# Side-chain substitutions in a minibinder against a Halanaerobium cupin

A binder to this site on a cupin from Halanaerobium must cover a sheet of largely aliphatic and aromatic side chains while accommodating the charged loops around it. The chemical problem is to exclude water from the nonpolar surface without crowding it or stranding polar groups. All structures and binding effects described here were computed, not measured, and may be mistaken.

Target sequence: MNIFESDEKGYKMIFSNQRWGVGYKNFSPEQSLVWQRHFESDEGFILLSGECCLLTKDGEKIELTWLEKGKFYLVKRNEWHFNLMFKDAEIFIVENNDVDDSNTENIKLKEREVNYLKQNNKVLKLISEIS

Starting binder sequence: NEEEKQEFIDFLRDLVANSPGFTPEARARLYRILDEAERSPDLDFAFYLAAHAFALLVIEWRRARRAAGRGRGRRRRR

The predicted pose of the binder on its target:
Amino acid sequence: MNIFESDEKGYKMIFSNQRWGVGYKNFSPEQSLVWQRHFESDEGFILLSGECCLLTKDGEKIELTWLEKGKFYLVKRNEWHFNLMFKDAEIFIVENNDVDDSNTENIKLKEREVNYLKQNNKVLKLISEIS
Amino acid sequence: NEEEKQEFIDFLRDLVANSPGFTPEARARLYRILDEAERSPDLDFAFYLAAHAFALLVIEWRRARRAAGRGRGRRRRR
Repeated sequence: MNIFESDEKGYKMIFSNQRWGVGYKNFSPEQSLVWQRHFESDEGFILLSGECCLLTKDGEKIELTWLEKGKFYLVKRNEWHFNLMFKDAEIFIVENNDVDDSNTENIKLKEREVNYLKQNNKVLKLISEIS
Repeated sequence: NEEEKQEFIDFLRDLVANSPGFTPEARARLYRILDEAERSPDLDFAFYLAAHAFALLVIEWRRARRAAGRGRGRRRRR
């Protein structure tokens, strides 16, 4: 595995042991607008290059965090989140290797939530390209 | 477990030591983060620190490779 360069689109596990893993992810046009949370583990994100927005919500309150290159962002267990990756984005994802459908919940964004996000012109443009 | 943490940290230390073209400041920063991870009593937090160092290592590696590539076209003058 070439951990210093990637020609592959999407997600690739680049280091793992029995409990923890580090994945590499770049832009995929098949991104979906889906809130995700993991019941039993936290998840970390680090931007390597390009632009990526981490979205989180607490109840009805949505927060947009534009990732800074090289900075570690931690999402706690049970926290609703997803990443909007722009075409030049590359991130590391740090999580437990036992994350699967049995300990993860996914829900589609409500129409109201999508409309709220589209008020940001940069996000609007990206959503138009991936939907 | 503690053994898996130490294996990951040792792997990253080896990468830092053997990667050419890193600035002294970048090496020092990477070692400090890895030392902190090694000392952490919280295994998950230690792994997060080590994974953070991994990302920074990749960023520095890419910078060093780009700098080396600027001289590429001159190698065959002999």

The 78-residue binder laid its third helix across the sheet, with its first helix alongside. Each variant was made from, and compared with, the best design so far, termed the baseline.

## The first helix and the sheet-facing helix

Phe8→Tyr, in the first helix, decreased predicted affinity. Both rings lay against target Phe15, although binder Leu15 lost target Phe4 and binder Phe54 gained it. The added hydroxyl may have been poorly suited to this nonpolar contact.

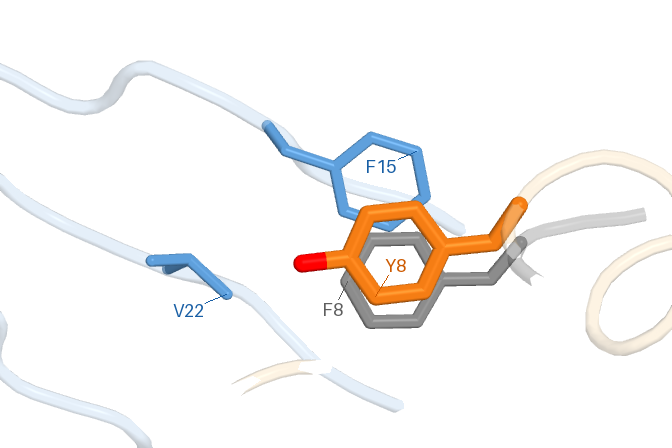
Phe8→Tyr beside target Phe15 and Val22, with the old side chain gray, the new one orange and target residues blue. In every panel, a dashed line is a polar contact in that particular model; some don't hold up in repeat predictions, and the text doesn't count them.

With Lys5→Glu, Tyr48→Arg, His52→Glu and Arg62→Ala together, predicted affinity fell sharply, and the binder could not be placed reliably. Binder Tyr48 and His52 had flanked target Phe72, and Arg62 had formed a salt bridge with target Glu90. Charging the aromatic patch or removing that bridge could have been responsible.

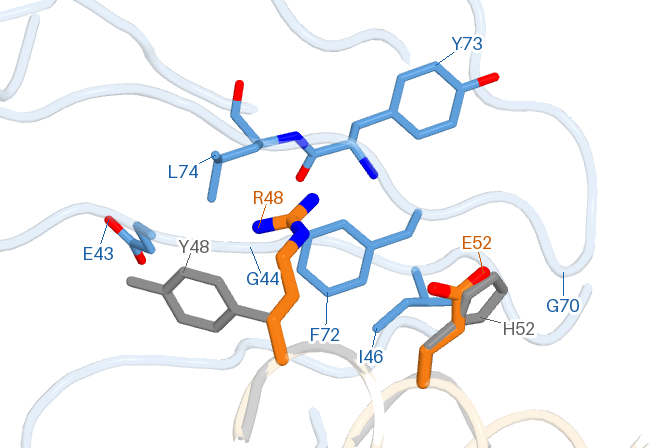
Tyr48→Arg and His52→Glu, laid onto the earlier design's pose, near target Ile46, Gly70, Phe72 and Leu74.

The variant carrying Glu4→Ala, Leu56→Gln, Val58→Met and Arg65→Asn was expected to be a weaker binder. Ala4 and Gln56 made backbone hydrogen bonds to target Asn17 and Gly70, respectively, and Met58 kept valine's partners. However, the salt bridge from position 65 to target Glu5 disappeared, and binder Phe47 lost target Phe15 and Gly21. These losses may have outweighed the gains.

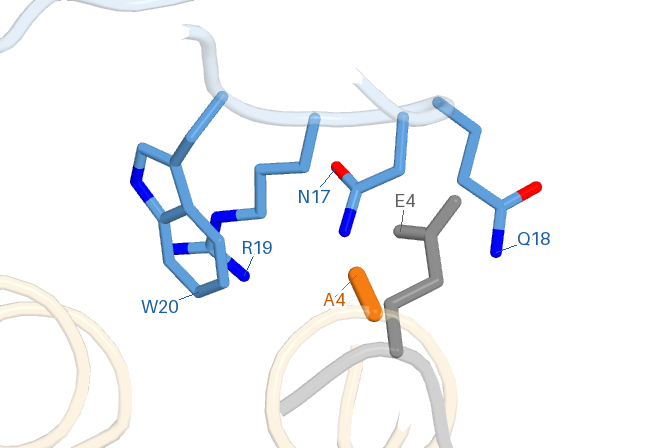
Glu4→Ala beside target Asn17, Gln18, Arg19 and Trp20.

Leu15→Gln left predicted affinity essentially unchanged. Leucine had rested against target Phe4, whereas glutamine only grazed it, suggesting that this first-helix contact contributed little.

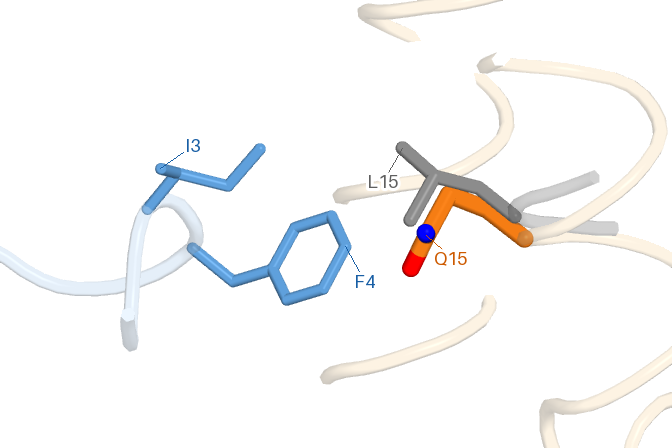
Leu15→Gln near target Ile3 and Phe4.

Combining Leu15→Phe, Leu43→Ile, Tyr48→Gln and Arg62→His was computed to be strongly unfavorable, and no dependable complex emerged. As in the earlier combination, the binder gave up both the tyrosine covering target Phe72, Leu74 and Val94 and the arginine paired with target Glu90. Either could have mattered, but neither was changed alone.

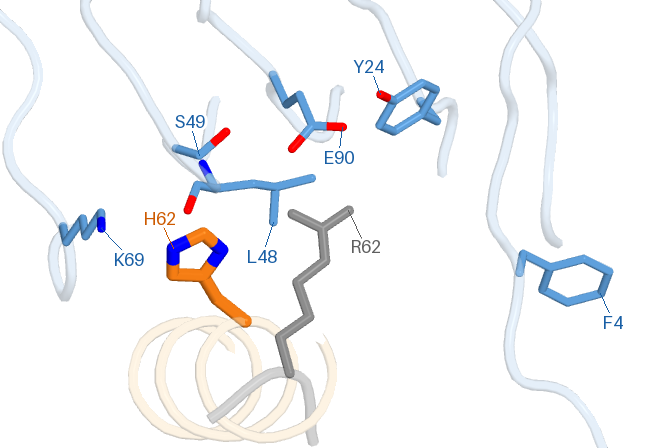
Arg62→His near target Phe4, Tyr24 and Glu90.

## Along the third helix

Predicted affinity held steady with Asp44→Glu. Aspartate had formed a salt bridge with target Arg19 and a hydrogen bond with target Trp20. The longer glutamate instead leaned on Trp20 and approached the like-charged target Asp42, so the original polar contacts appeared dispensable.

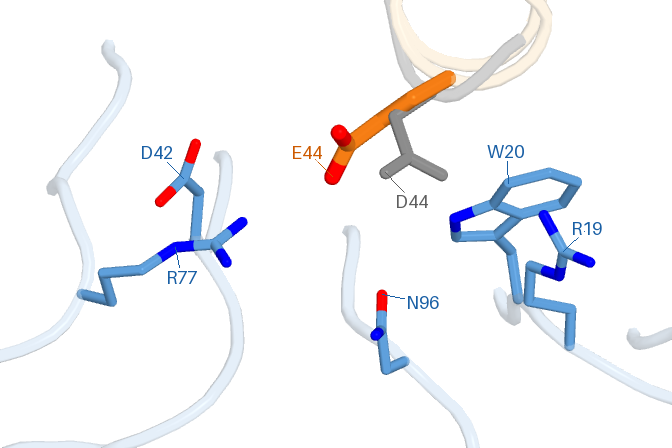
Asp44→Glu among target Arg19, Trp20 and Asp42.

Ala51→Ile caused a large decrease in predicted affinity, leaving the binding geometry uncertain. Alanine's methyl group had sat directly against target Val94. A bulky, branched side chain probably could not fit where the helix ran so close to the sheet.

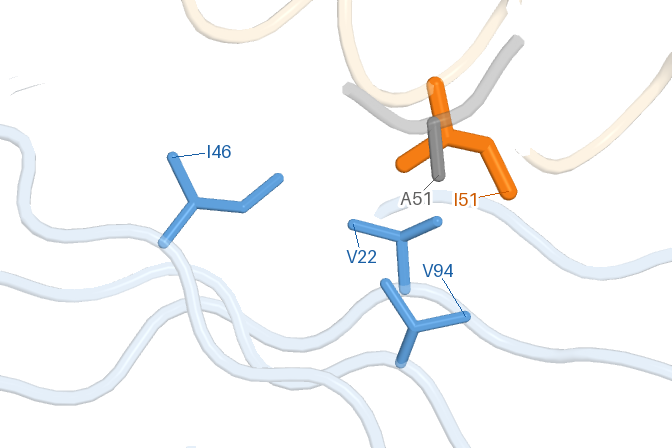
Ala51→Ile facing target Val22, Ile46 and Val94.

Glu4→Arg, Asp44→Gly, Phe54→Asn and Leu56→Ile together were expected to give a much weaker binder, and no arrangement was well supported. Binder Phe54 had covered target Ile14, Val22 and Phe92, a surface ill matched to a small amide. That mismatch was one plausible cause among the simultaneous changes.

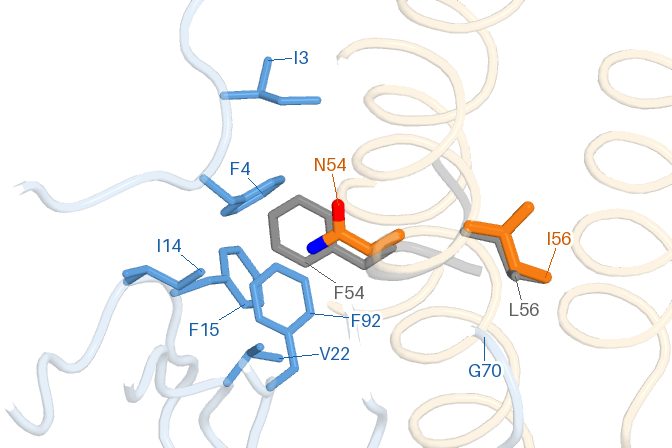
Phe54→Asn and Leu56→Ile with target Ile14, Val22, Gly70 and Phe92.

Predicted affinity fell steeply with Ile59→Gln. Isoleucine had nestled against target Leu48 and Lys69; glutamine exchanged those contacts for a hydrogen bond to the Leu48 backbone, and binder His52 lost target Phe72. The new bond apparently could not compensate for the lost nonpolar burial.

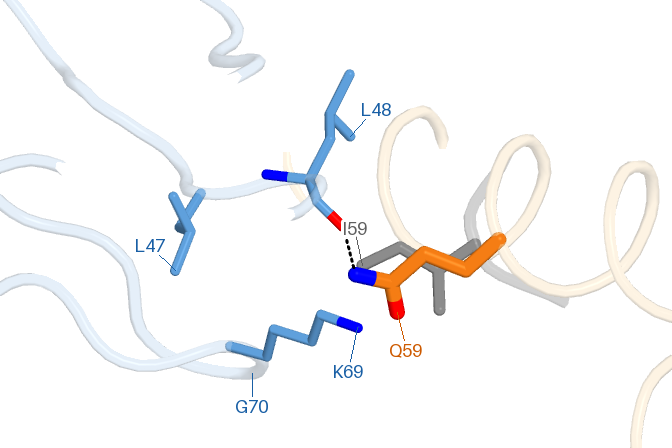
Ile59→Gln beside target Leu48 and Lys69.

Trp61→Ile was computed to be neutral. The indole had lain over target Phe4 and Glu5, while isoleucine made no lasting contact, and binder Leu15 and Leu57 also lost Phe4. Covering this loop therefore seemed to add little.

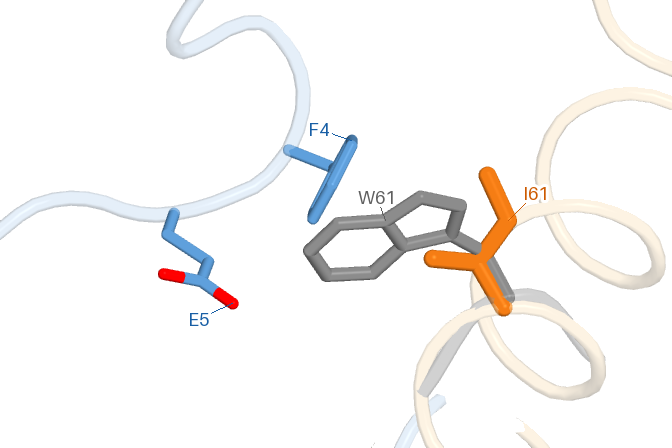
Trp61→Ile near target Phe4 and Glu5.

## The target's N-terminus and central strands

Phe8→Leu had no appreciable effect on predicted affinity. Leucine preserved the contact with target Phe15. Taken with the tyrosine result, this suggested that the position favored a hydrocarbon side chain but did not require a ring.

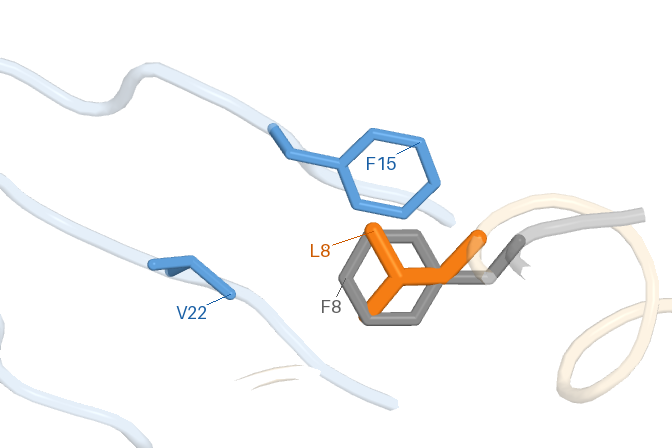
Phe8→Leu beside target Phe15 and Val22.

Predicted affinity rose with Phe11→Glu, Leu15→Gln, Ile33→Met and Phe54→Trp, and this variant became the baseline. Trp54 retained target Ile14, Val22 and Phe92 and also reached target Met1 and Phe15. Binder Glu11 and Phe8 met Met1 too, Gln15 brushed it, and position 33 in the second helix remained without a persistent contact. Meanwhile, binder Leu57 and Val58 lost contacts. Broader nonpolar coverage by the indole was a plausible explanation, although that substitution was never isolated.

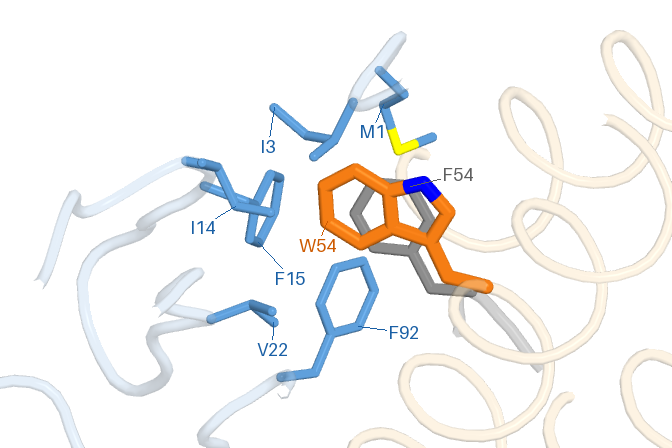
Phe54→Trp among target Met1, Ile14, Phe15, Val22 and Phe92.

On this baseline, Phe8→Glu, Asp44→Phe, Arg62→Lys and Arg65→His were together computed to be highly unfavorable, with no reliable placement of the binder. They put a charge where binder Phe8 had met target Met1 and Phe15, and altered the partners of target Arg19 and Glu90. Arg65 had no stable contact in this baseline, but the individual effects could not be separated.

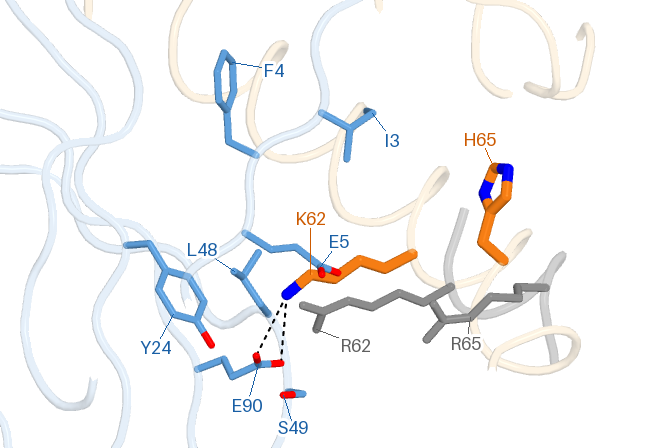
Arg62→Lys and Arg65→His near target Phe4, Glu5 and Glu90.

Glu11→Val made little difference to predicted affinity. Both side chains touched target Met1, so the contact probably depended on their carbon atoms more than on charge.

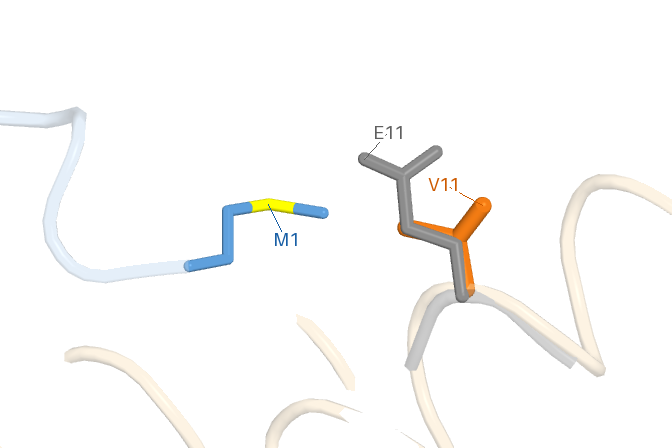
Glu11→Val beside target Met1.

A much weaker binder was expected from Phe8→Arg, Phe47→Tyr, Ala51→Ile and Val58→Ala, and its position on the target was unresolved. Ile51 had already been very unfavorable alone and may have sufficed. A charge near target Phe15, or a hydroxyl where binder Phe47 met target Trp20, Val22 and Val94, could have added to the cost.

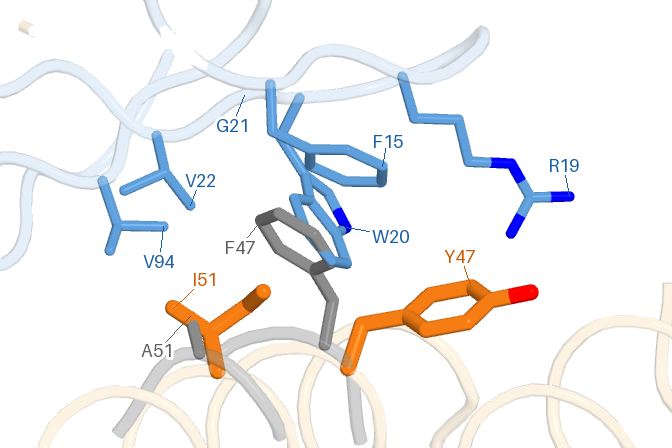
Phe47→Tyr and Ala51→Ile against target Phe15, Trp20, Val22 and Val94.

Asp44→Glu, made on the current baseline, again left predicted affinity about level. Glutamate once more traded the polar bonds to target Arg19 and Trp20 for nonpolar contact with Trp20, supporting the view that either acid would serve.

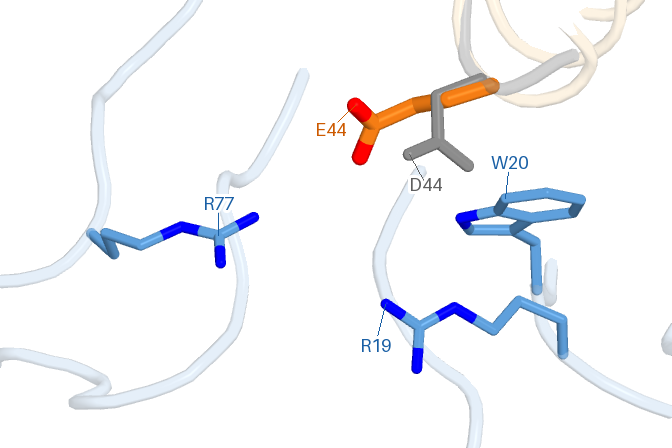
Asp44→Glu near target Arg19, Trp20 and Arg77.

With Ala51→Gly, predicted affinity was similar to the baseline's. Glycine only skimmed target Val94, while binder Val58 regained target Phe92. Given the isoleucine result, small size seemed more important here than the methyl contact.

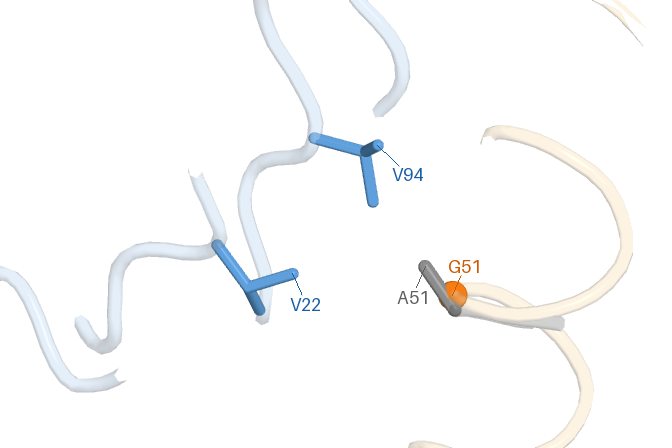
Ala51→Gly opposite target Val22 and Val94.

## The binder's N-terminus

Asn1→Gly increased predicted affinity and was carried forward into the baseline. Both residues made only glancing contact with target Trp20, but binder Lys5 now settled against that ring, and binder Glu4 lost its hydrogen bond to the backbone of target Gln18. A small shift of the terminus may have helped, though the contacts did not clearly explain the gain.

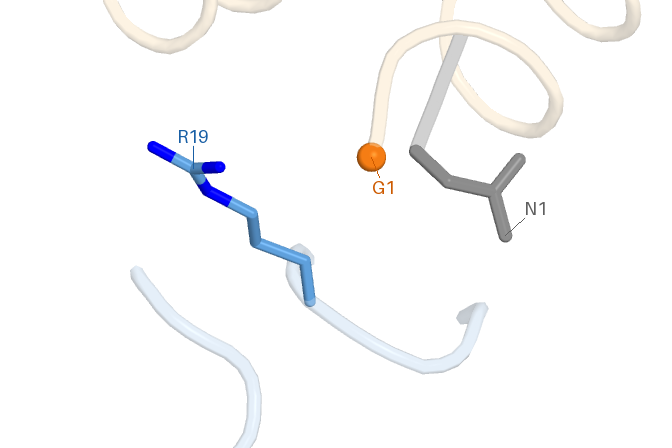
Asn1→Gly near target Arg19.

Glu4→Met was computed to be neither favorable nor unfavorable. Methionine kept the contact with target Asn17 and added target Gln18, suggesting that neither the charge nor extra coverage mattered much at this polar edge.

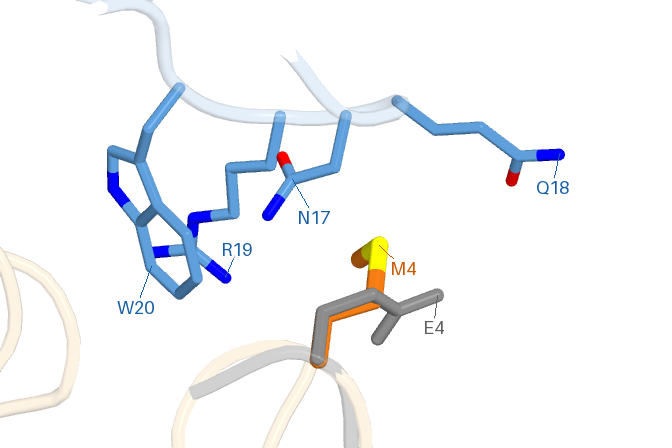
Glu4→Met beside target Asn17, Gln18, Arg19 and Trp20.

## The complete interface

The best design carried Asn1→Gly, Phe11→Glu, Leu15→Gln, Ile33→Met and Phe54→Trp. Its interface was modelled with confidence, and it was expected to be a stronger binder than the starting design.

Final binder sequence: GEEEKQEFIDELRDQVANSPGFTPEARARLYRMLDEAERSPDLDFAFYLAAHAWALLVIEWRRARRAAGRGRGRRRRR

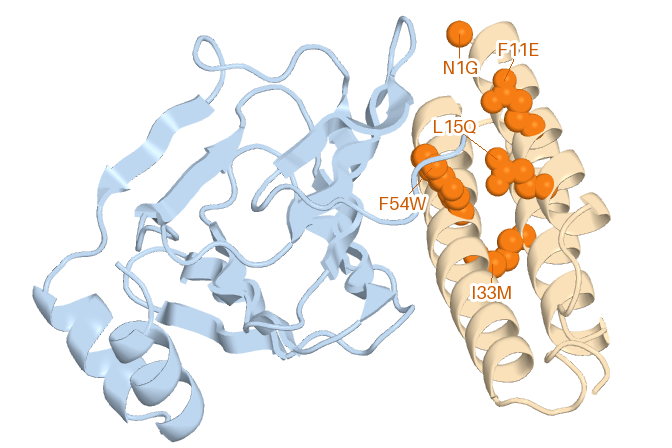
The final complex, with the target pale blue, the binder pale orange and side chains that differ from the start shown as orange spheres.

The predictions favored a close-fitting, nonpolar face on the binder's third helix. The clearest preferences were for a small residue at position 51, alanine or glycine, over target Val94, and a hydrophobic one at position 59 against target Leu48. In the best design, binder Phe47 and Trp54 covered the patch around target Phe15 and Val22, Tyr48 and His52 flanked target Phe72, and Arg62 paired with target Glu90. These appeared worth keeping, although they were varied only in combinations.

On the first helix, the predictions favored phenylalanine or leucine at position 8, with glycine at the binder's N-terminus. Positions 4, 11, 15, 44 and 61 tolerated the single substitutions tried. They argued against bulk at position 51, a hydroxyl at position 8 and trading nonpolar contact at position 59 for a hydrogen bond, and more tentatively against placing charges over the hydrophobic sheet.